The target is a DNA-binding protein from Alphaproteobacteria, or possibly one domain of it. The site is a largely helical surface where leucines and alanines lie among polar side chains, with an arginine on an adjoining loop.

Target sequence: MPFYRRDHLKLIAKAKLDDALLLLAHRRWSNAYYLGGFAVEIGLKACVAKQMSAEVIPDKKFINDMHTHVLPSLIGLAGLSEEKRTKEASDADFAQNWGIAAQWSPEKRYEVVDPTSAQLLLAAVNDSASGVFPWIQTYW

Starting binder, a 68-residue minibinder: SDETKKELKENYKEAKEEAEELAEEIKDTDDESDKRLLKLKLKAVKTMAKYIAAVIKEEDDDDDDDDQ

A model of the two together, with the target as the first chain:
Amino acid sequence: MPFYRRDHLKLIAKAKLDDALLLLAHRRWSNAYYLGGFAVEIGLKACVAKQMSAEVIPDKKFINDMHTHVLPSLIGLAGLSEEKRTKEASDADFAQNWGIAAQWSPEKRYEVVDPTSAQLLLAAVNDSASGVFPWIQTYW
Amino acid sequence: SDETKKELKENYKEAKEEAEELAEEIKDTDDESDKRLLKLKLKAVKTMAKYIAAVIKEEDDDDDDDDQ
Repeated sequence: MPFYRRDHLKLIAKAKLDDALLLLAHRRWSNAYYLGGFAVEIGLKACVAKQMSAEVIPDKKFINDMHTHVLPSLIGLAGLSEEKRTKEASDADFAQNWGIAAQWSPEKRYEVVDPTSAQLLLAAVNDSASGVFPWIQTYW
Repeated sequence: SDETKKELKENYKEAKEEAEELAEEIKDTDDESDKRLLKLKLKAVKTMAKYIAAVIKEEDDDDDDDDQ
């Protein structure tokens, strides 16, 4: 396993979210949006790291796919597809929040993000009851 | 710092004003699809306002503990 220790990924993900929320409070919309999405990506990669320690030896495709920034793909690699489907079925707010978060990509680092997009993403990610990030934390 | 807290308090006030404007806009909106989008934005702005308030409180607590 490379240097991506699961415990480090958890700490980094939380730090990214805390920084994103602080940037949001200061109306730094593009940076808040960018870091908020990375918090989710890194959190899901912590779940992938957990899956690898629990799985039979992964094939080369799995290892290459881990480098994705596509959040829905990371759900599959983390083995959380059924858990996400169940959560979406039982929590309509989570389903909406995931839909918002899943549109994120790191290509946004080169774009001016409007305030509404940043506000919607951080609300979708950080909600204590139905947020994407607290849901990830229950599995990582 | 005093500059940071002043900025956050102004941002909080603006977020609360934006929430009030969105609430009025929702009342004047007939289309259900448009109304749902406005309600989603209102929820996001209210959530941001709550977070700004929490950051302001943390800054006040840190300043009080450190200096005097």

The binder's first helix faces the target's Ala25, His26 and Arg27, while its second runs from Gln96 and Thr116 past Gln119, Leu120 and Ala123 to Leu21. Every structure here is computed, and every binding outcome is inferred from those structures rather than measured. Mutations always refer to the binder, and each mutant is compared with the parent sequence, meaning the best design up to that point.

Does T4D/A44E leave binding intact?

Prediction: No, it impairs binding, and the mutant cannot be placed reliably on the target. In the parent sequence, Thr4 on the first helix only grazes the target's His26, while Ala44 on the second sits against the target's Gln119 and Leu120. A long, charged glutamate plausibly fits poorly in that close, partly nonpolar spot, although the two mutations are not tested separately.

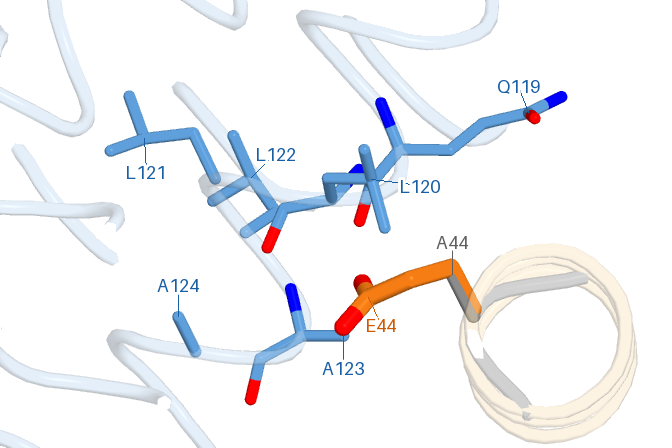
A44E near the target's Gln119, Leu120 and Ala123, with the mutant laid onto the parent's pose, the old side chain gray, the new one orange and target residues blue. The close-ups each come from a single predicted structure, whose polar contacts are dashed; the description keeps to bonds found in a majority of the models.

Does the N11D/K41Q mutant still hold onto the target as well as before?

Prediction: No, it holds on less well, with no dependable bound arrangement. The parent's Asn11, on the first helix, hydrogen-bonds to the backbone of the target's Ala25 and rests against Arg27. Its Lys41, on the second, hydrogen-bonds to the target's Thr116. Aspartate lacks asparagine's hydrogen-bond donor and glutamine is shorter than lysine, so either mutation could remove a polar link.

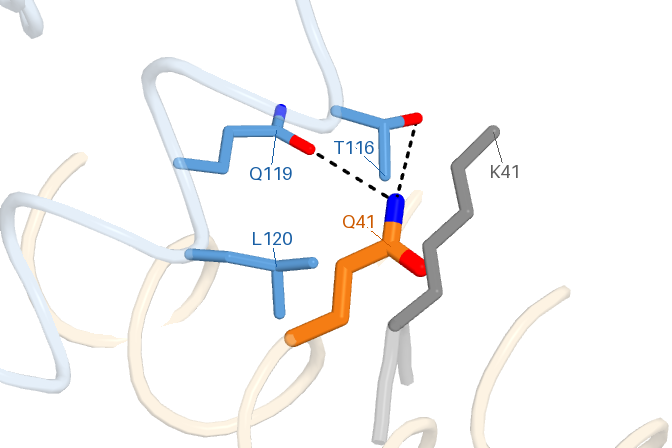
K41Q beside the target's Thr116, Gln119 and Leu120.

Which direction does binding move with K6R?

Prediction: Nowhere; it stays about flat. Position 6 is on the first helix, but neither lysine nor arginine makes lasting contact with the target from there, and the positive charge is preserved. The parent sequence stays.

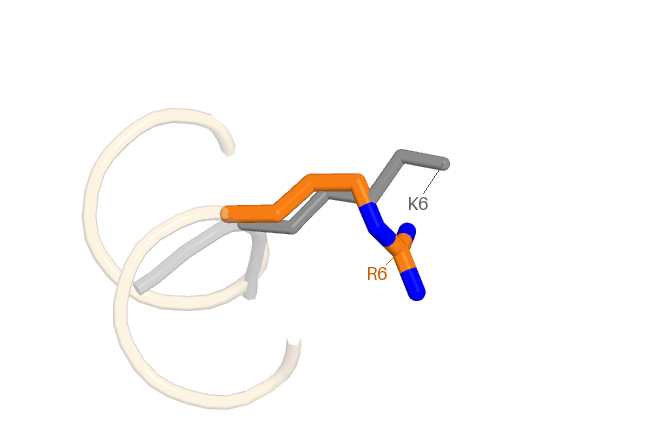
K6R, with no target residue near enough to draw.

Characterise the binding outcome of E21A.

Prediction: Essentially unchanged binding, so the mutation is not kept. The binder's Glu21, further along the first helix, has no persistent partner on the target, and neither does alanine. Elsewhere, the hydrogen bond from the binder's Glu7 to the target's His26 disappears, which suggests that this bond is dispensable.

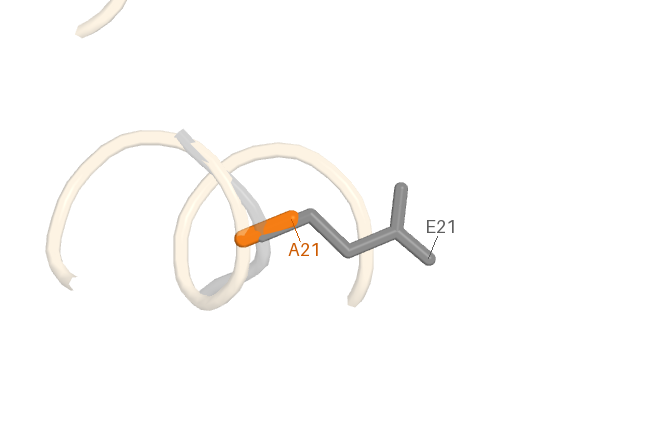
E21A, with no target residue within drawing range.

What would you expect if E14R/K43D were applied to the binder?

Prediction: Expect weaker binding, likely, as the model finds no convincing way to dock it. The parent's Glu14, on the first helix, forms a salt bridge with the target's Arg27, and its Lys43, on the second, lies at the fringe of the target's Asp93. Both mutations reverse a charge and would bring like charges together, so repulsion at either position could be responsible.

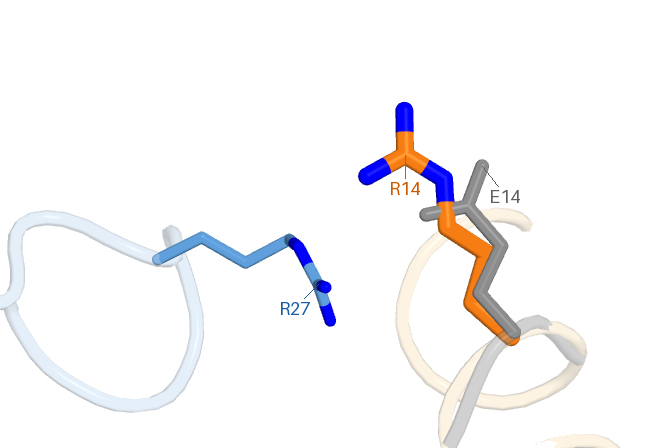
E14R next to the target's Arg27.

You need a binder at least as good as the parent sequence. Does M48T clear that bar?

Prediction: Yes, and surpasses it by a wide margin. Met48, on the second helix, lies against the target's Leu24, Trp29 and Gln119. Threonine keeps Leu24 and Gln119 but no longer reaches Trp29, and the binder's Glu7 loses its hydrogen bond to the target's His26. Lost contacts do not explain a gain, but a compact side chain may let the helix settle better than a long methionine does. This mutant becomes the parent sequence.

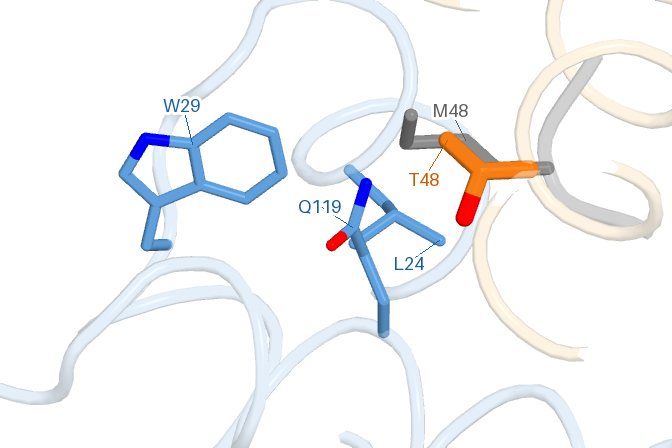
M48T among the target's Leu24, Trp29 and Gln119.

Does Y51I/I52T leave binding intact?

Prediction: Yes, and it improves it. In the parent sequence, Tyr51 on the second helix contacts the target's Leu21, Leu24 and Asn126, hydrogen-bonding to the last, whereas Ile51 touches only Leu21. Thr52 rests on the target's Ala25, as Ile52 does. Meanwhile, the binder's Thr48 gains a hydrogen bond to the target's Gln119. Trimming bulk may allow a better seating of the helix, though neither mutation can be credited alone. Both are carried forward.

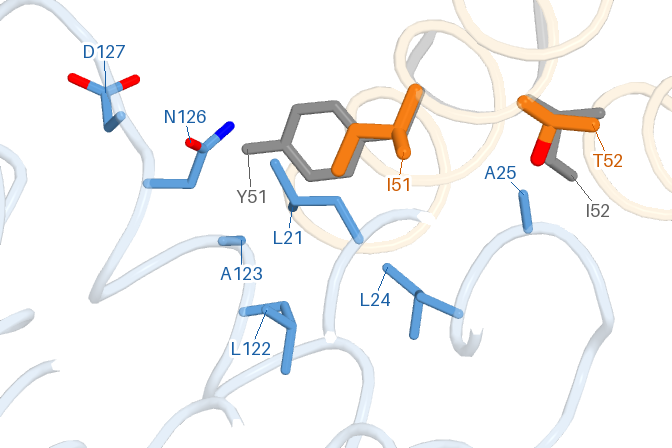
Y51I/I52T facing the target's Leu21, Leu24, Ala25 and Asn126.

Does the L8I mutant still hold onto the target as well as before?

Prediction: No, it holds on less well. Leu8, on the first helix, covers the target's Ala25 and His26, while isoleucine reaches only His26. The hydrogen bond between the binder's Thr48 and the target's Gln119 also goes. The two side chains are equal in size, but isoleucine branches nearer the backbone, so shape is the probable issue.

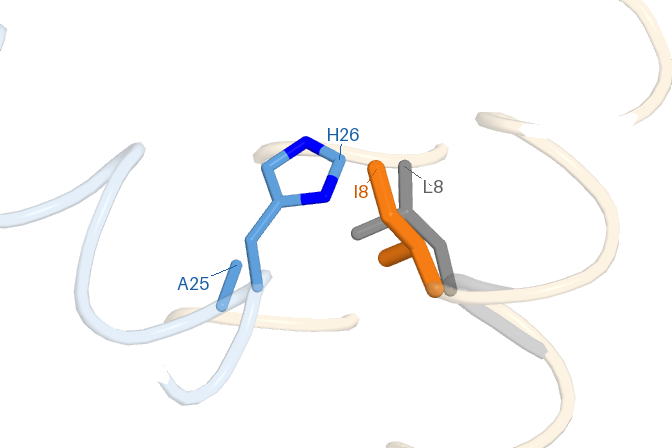
L8I against the target's Ala25 and His26.

Which direction does binding move with E14D/V55I?

Prediction: Nowhere much; it stays roughly level, and neither mutation is adopted. The shorter Asp14 gives up the salt bridge to the target's Arg27 and merely brushes it. On the second helix, Val55 contacts the target's Leu22 and Ala25, whereas Ile55 contacts Leu21 and Leu22. The binder's Thr4 also comes to rest on the target's His26. Either the salt bridge is not essential or the other changes offset its loss.

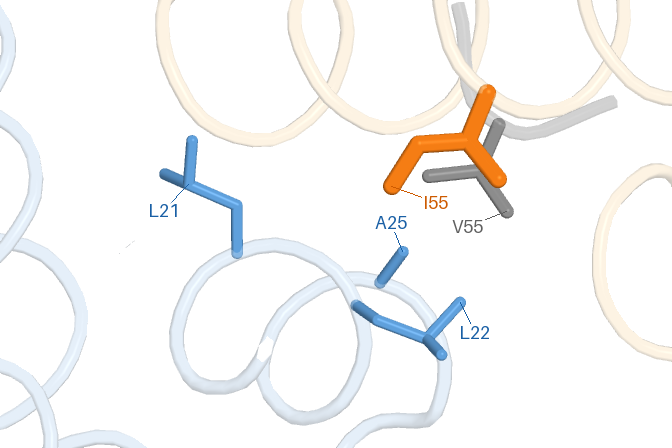
V55I near the target's Leu21, Leu22 and Ala25.

Characterise the binding outcome of N11Y/E14Q.

Prediction: Severely impaired binding, with no trustworthy model of the complex. The parent's Asn11 hydrogen-bonds to the backbone of the target's Ala25 and makes a backbone hydrogen bond with Arg27, while its Glu14 pairs with that arginine's charge. Tyrosine is probably too large to reproduce the asparagine's geometry, and glutamine removes the negative charge. Their separate shares are unknown.

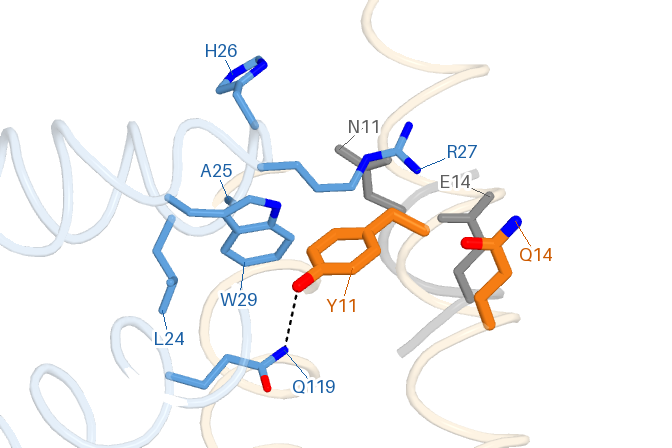
N11Y/E14Q around the target's Ala25, His26 and Arg27.

What would you expect if N11Q/T52I were applied to the binder?

Prediction: Expect much weaker binding, likely, and again no well-defined placement. Glutamine keeps the amide of Asn11 but extends it by a carbon, which could misalign the hydrogen bond to the backbone of the target's Ala25. The parent's Thr52 also leans on that alanine. Since earlier designs dock with Ile52, suspicion falls more on N11Q, though this mutant does not isolate it.

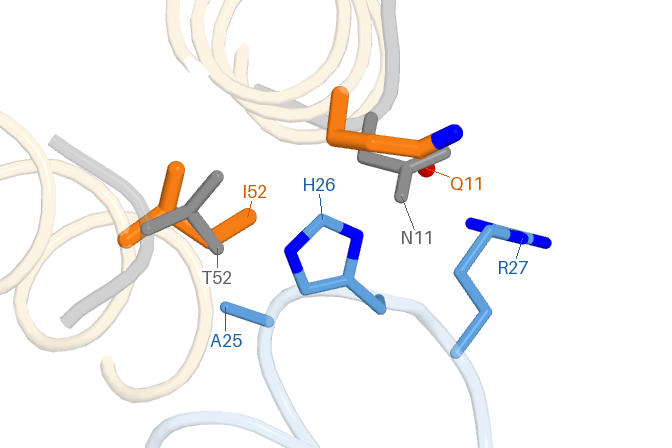
N11Q/T52I by the target's Ala25, His26 and Arg27.

You need a binder at least as good as the parent sequence. Does K43H/A44Y clear that bar?

Prediction: No, it falls far short, and its position on the target is uncertain. The parent's Lys43 only skims the target's Asp93, and histidine is shorter and mostly uncharged. Tyrosine puts a large ring where Ala44 nestles against the target's Gln119 and Leu120. Crowding there would fit the earlier result with glutamate, although each comes with a second mutation.

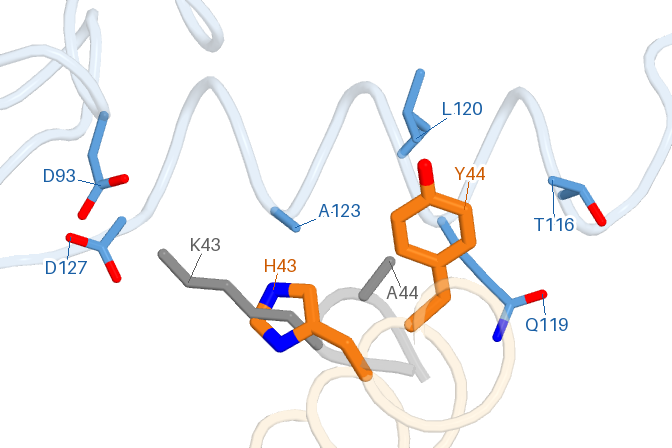
K43H/A44Y near the target's Asp93, Gln119, Leu120 and Ala123.

Does T47S leave binding intact?

Prediction: Yes, and it improves it. Threonine and serine at this position on the second helix both sit against the target's Ala123, but serine lacks a methyl group. One turn away, the binder's Lys43 now forms a salt bridge with the target's Asp93. The smaller side chain may permit a slight shift that brings those charges together. T47S joins the parent sequence.

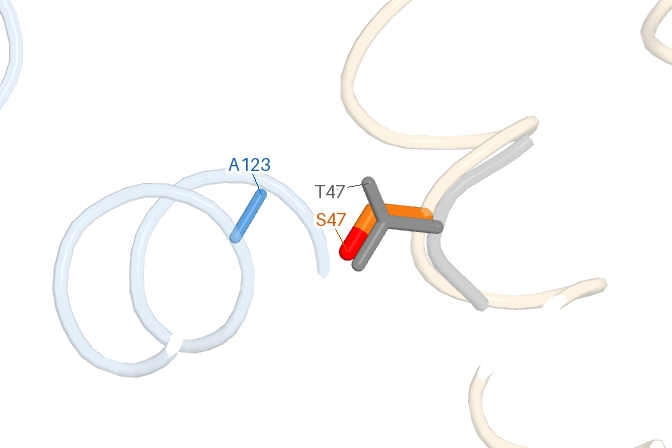
T47S opposite the target's Ala123.

Does the L8F mutant still hold onto the target as well as before?

Prediction: No, it holds on less well. Phenylalanine retains the contacts of Leu8 with the target's Ala25 and His26 and adds Leu22, so the contacts alone do not account for the decline. Taken with L8I, the result suggests that this spot suits leucine's particular shape, and that being hydrophobic is not enough.

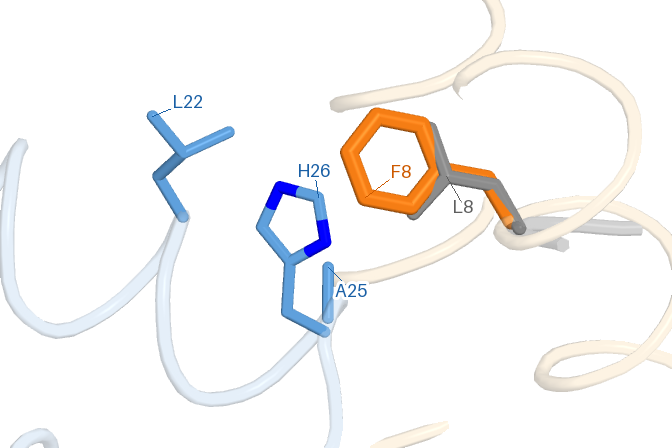
L8F alongside the target's Leu22, Ala25 and His26.

Which direction does binding move with A44S/I51F?

Prediction: Sharply downward. Ser44 touches the target's Gln119 and Leu120 just as alanine does. Phe51 keeps the contacts that Ile51 now makes with the target's Leu21 and Leu24, and adds Asn126. No lost contact explains the drop. A hydroxyl may be unwelcome beside Leu120, or a ring at position 51 may undo the fit reached when tyrosine was replaced, but the pair cannot be disentangled.

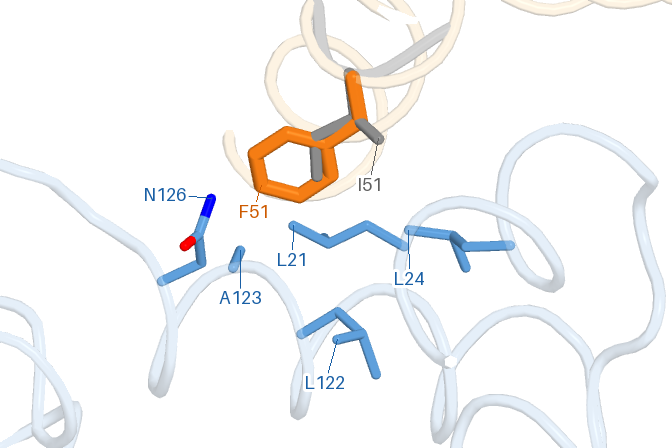
I51F beside the target's Leu21, Leu24 and Asn126.

Characterise the binding outcome of K5V.

Prediction: Practically unchanged binding. Neither Lys5 nor valine, near the start of the first helix, engages the target consistently. Trading a charge for a small hydrophobic group there brings no evident benefit, so lysine remains.

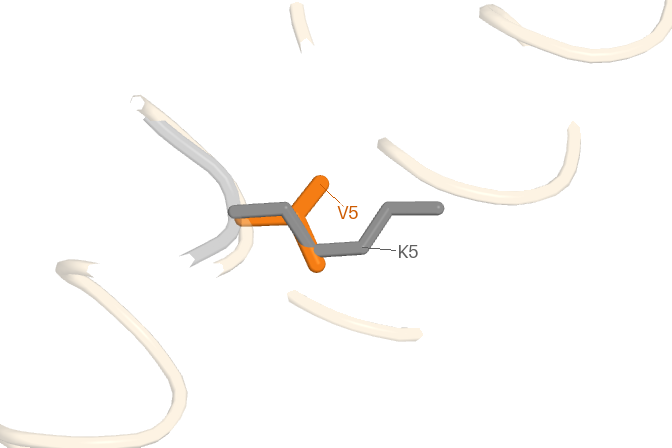
K5V, with no target residue close enough to show.

What would you expect if V55A were applied to the binder?

Prediction: Expect roughly unchanged binding. Val55 lies against the target's Leu22 and Ala25, which alanine scarcely reaches. Together with the level result for the mutant containing Ile55, this suggests a tolerant position at the rim of the interface. Valine stays.

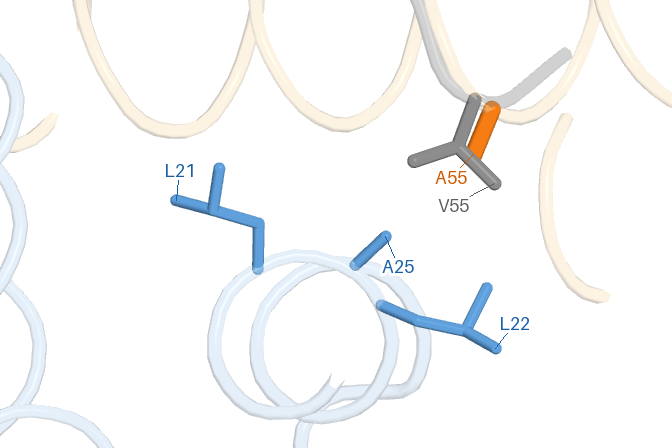
V55A near the target's Leu21, Leu22 and Ala25.

You need a binder at least as good as the parent sequence. Does D31S clear that bar?

Prediction: Yes, it about matches it, without displacing it. Position 31 is in the loop between the binder's helices, where neither aspartate nor serine has a stable contact with the target.

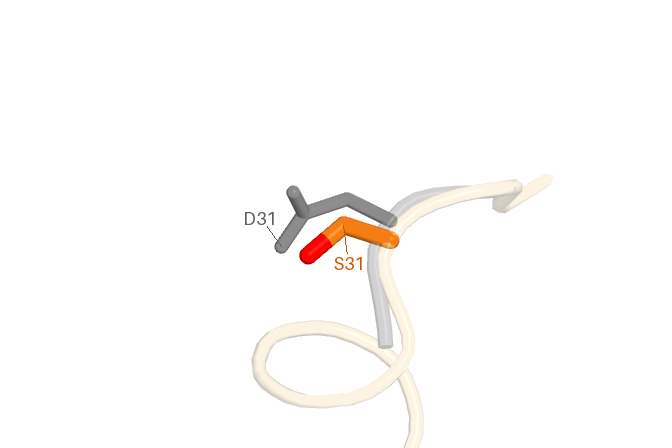
D31S, with no target residue in range.

The best design overall carries T47S/M48T/Y51I/I52T. It is predicted to bind far better than the starting binder, and its interface is modelled with confidence.

Final sequence: SDETKKELKENYKEAKEEAEELAEEIKDTDDESDKRLLKLKLKAVKSTAKITAAVIKEEDDDDDDDDQ

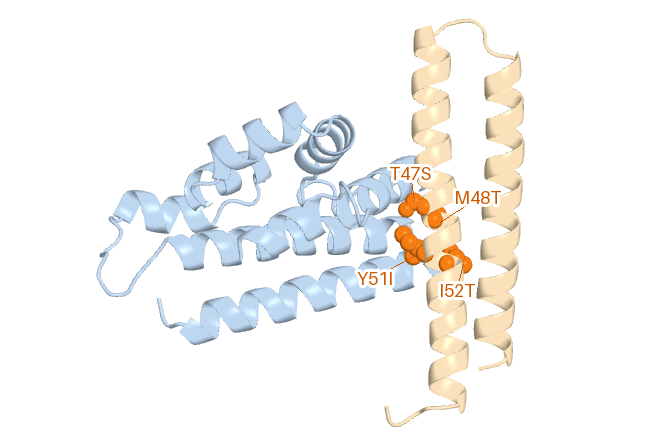
The whole final complex, with the target pale blue, the binder pale orange and side chains that differ from the start shown as orange spheres.

The predictions favor compact side chains along the binder's second helix. These are Ala44 against the target's Gln119 and Leu120, Ser47 against Ala123, Thr48 against Leu24 with a hydrogen bond to Gln119, and the pairing of Ile51 on Leu21 and Leu24 with Thr52 on Ala25. The binder's Leu40, never varied, adds hydrophobic contact with the target's Gln96, Ile100 and Leu120.

On the first helix, they favor leucine at position 8 over the target's Ala25 and His26, and asparagine at position 11 to hydrogen-bond with the Ala25 backbone. Complementary charges flank the core, with the binder's Glu14 meeting the target's Arg27 and its Lys43 meeting Asp93, though the former bridge may be expendable. Binder positions 5, 6, 21, 31 and 55 tolerate the mutations tried.

The predictions argue against isoleucine or phenylalanine at position 8 and a long methionine at 48. On the less direct evidence of paired mutations, they also discourage replacing Asn11 or Ala44, putting a ring at 51, and reversing the flanking charges. Against this target, a close fit appears to count for more than reaching additional residues.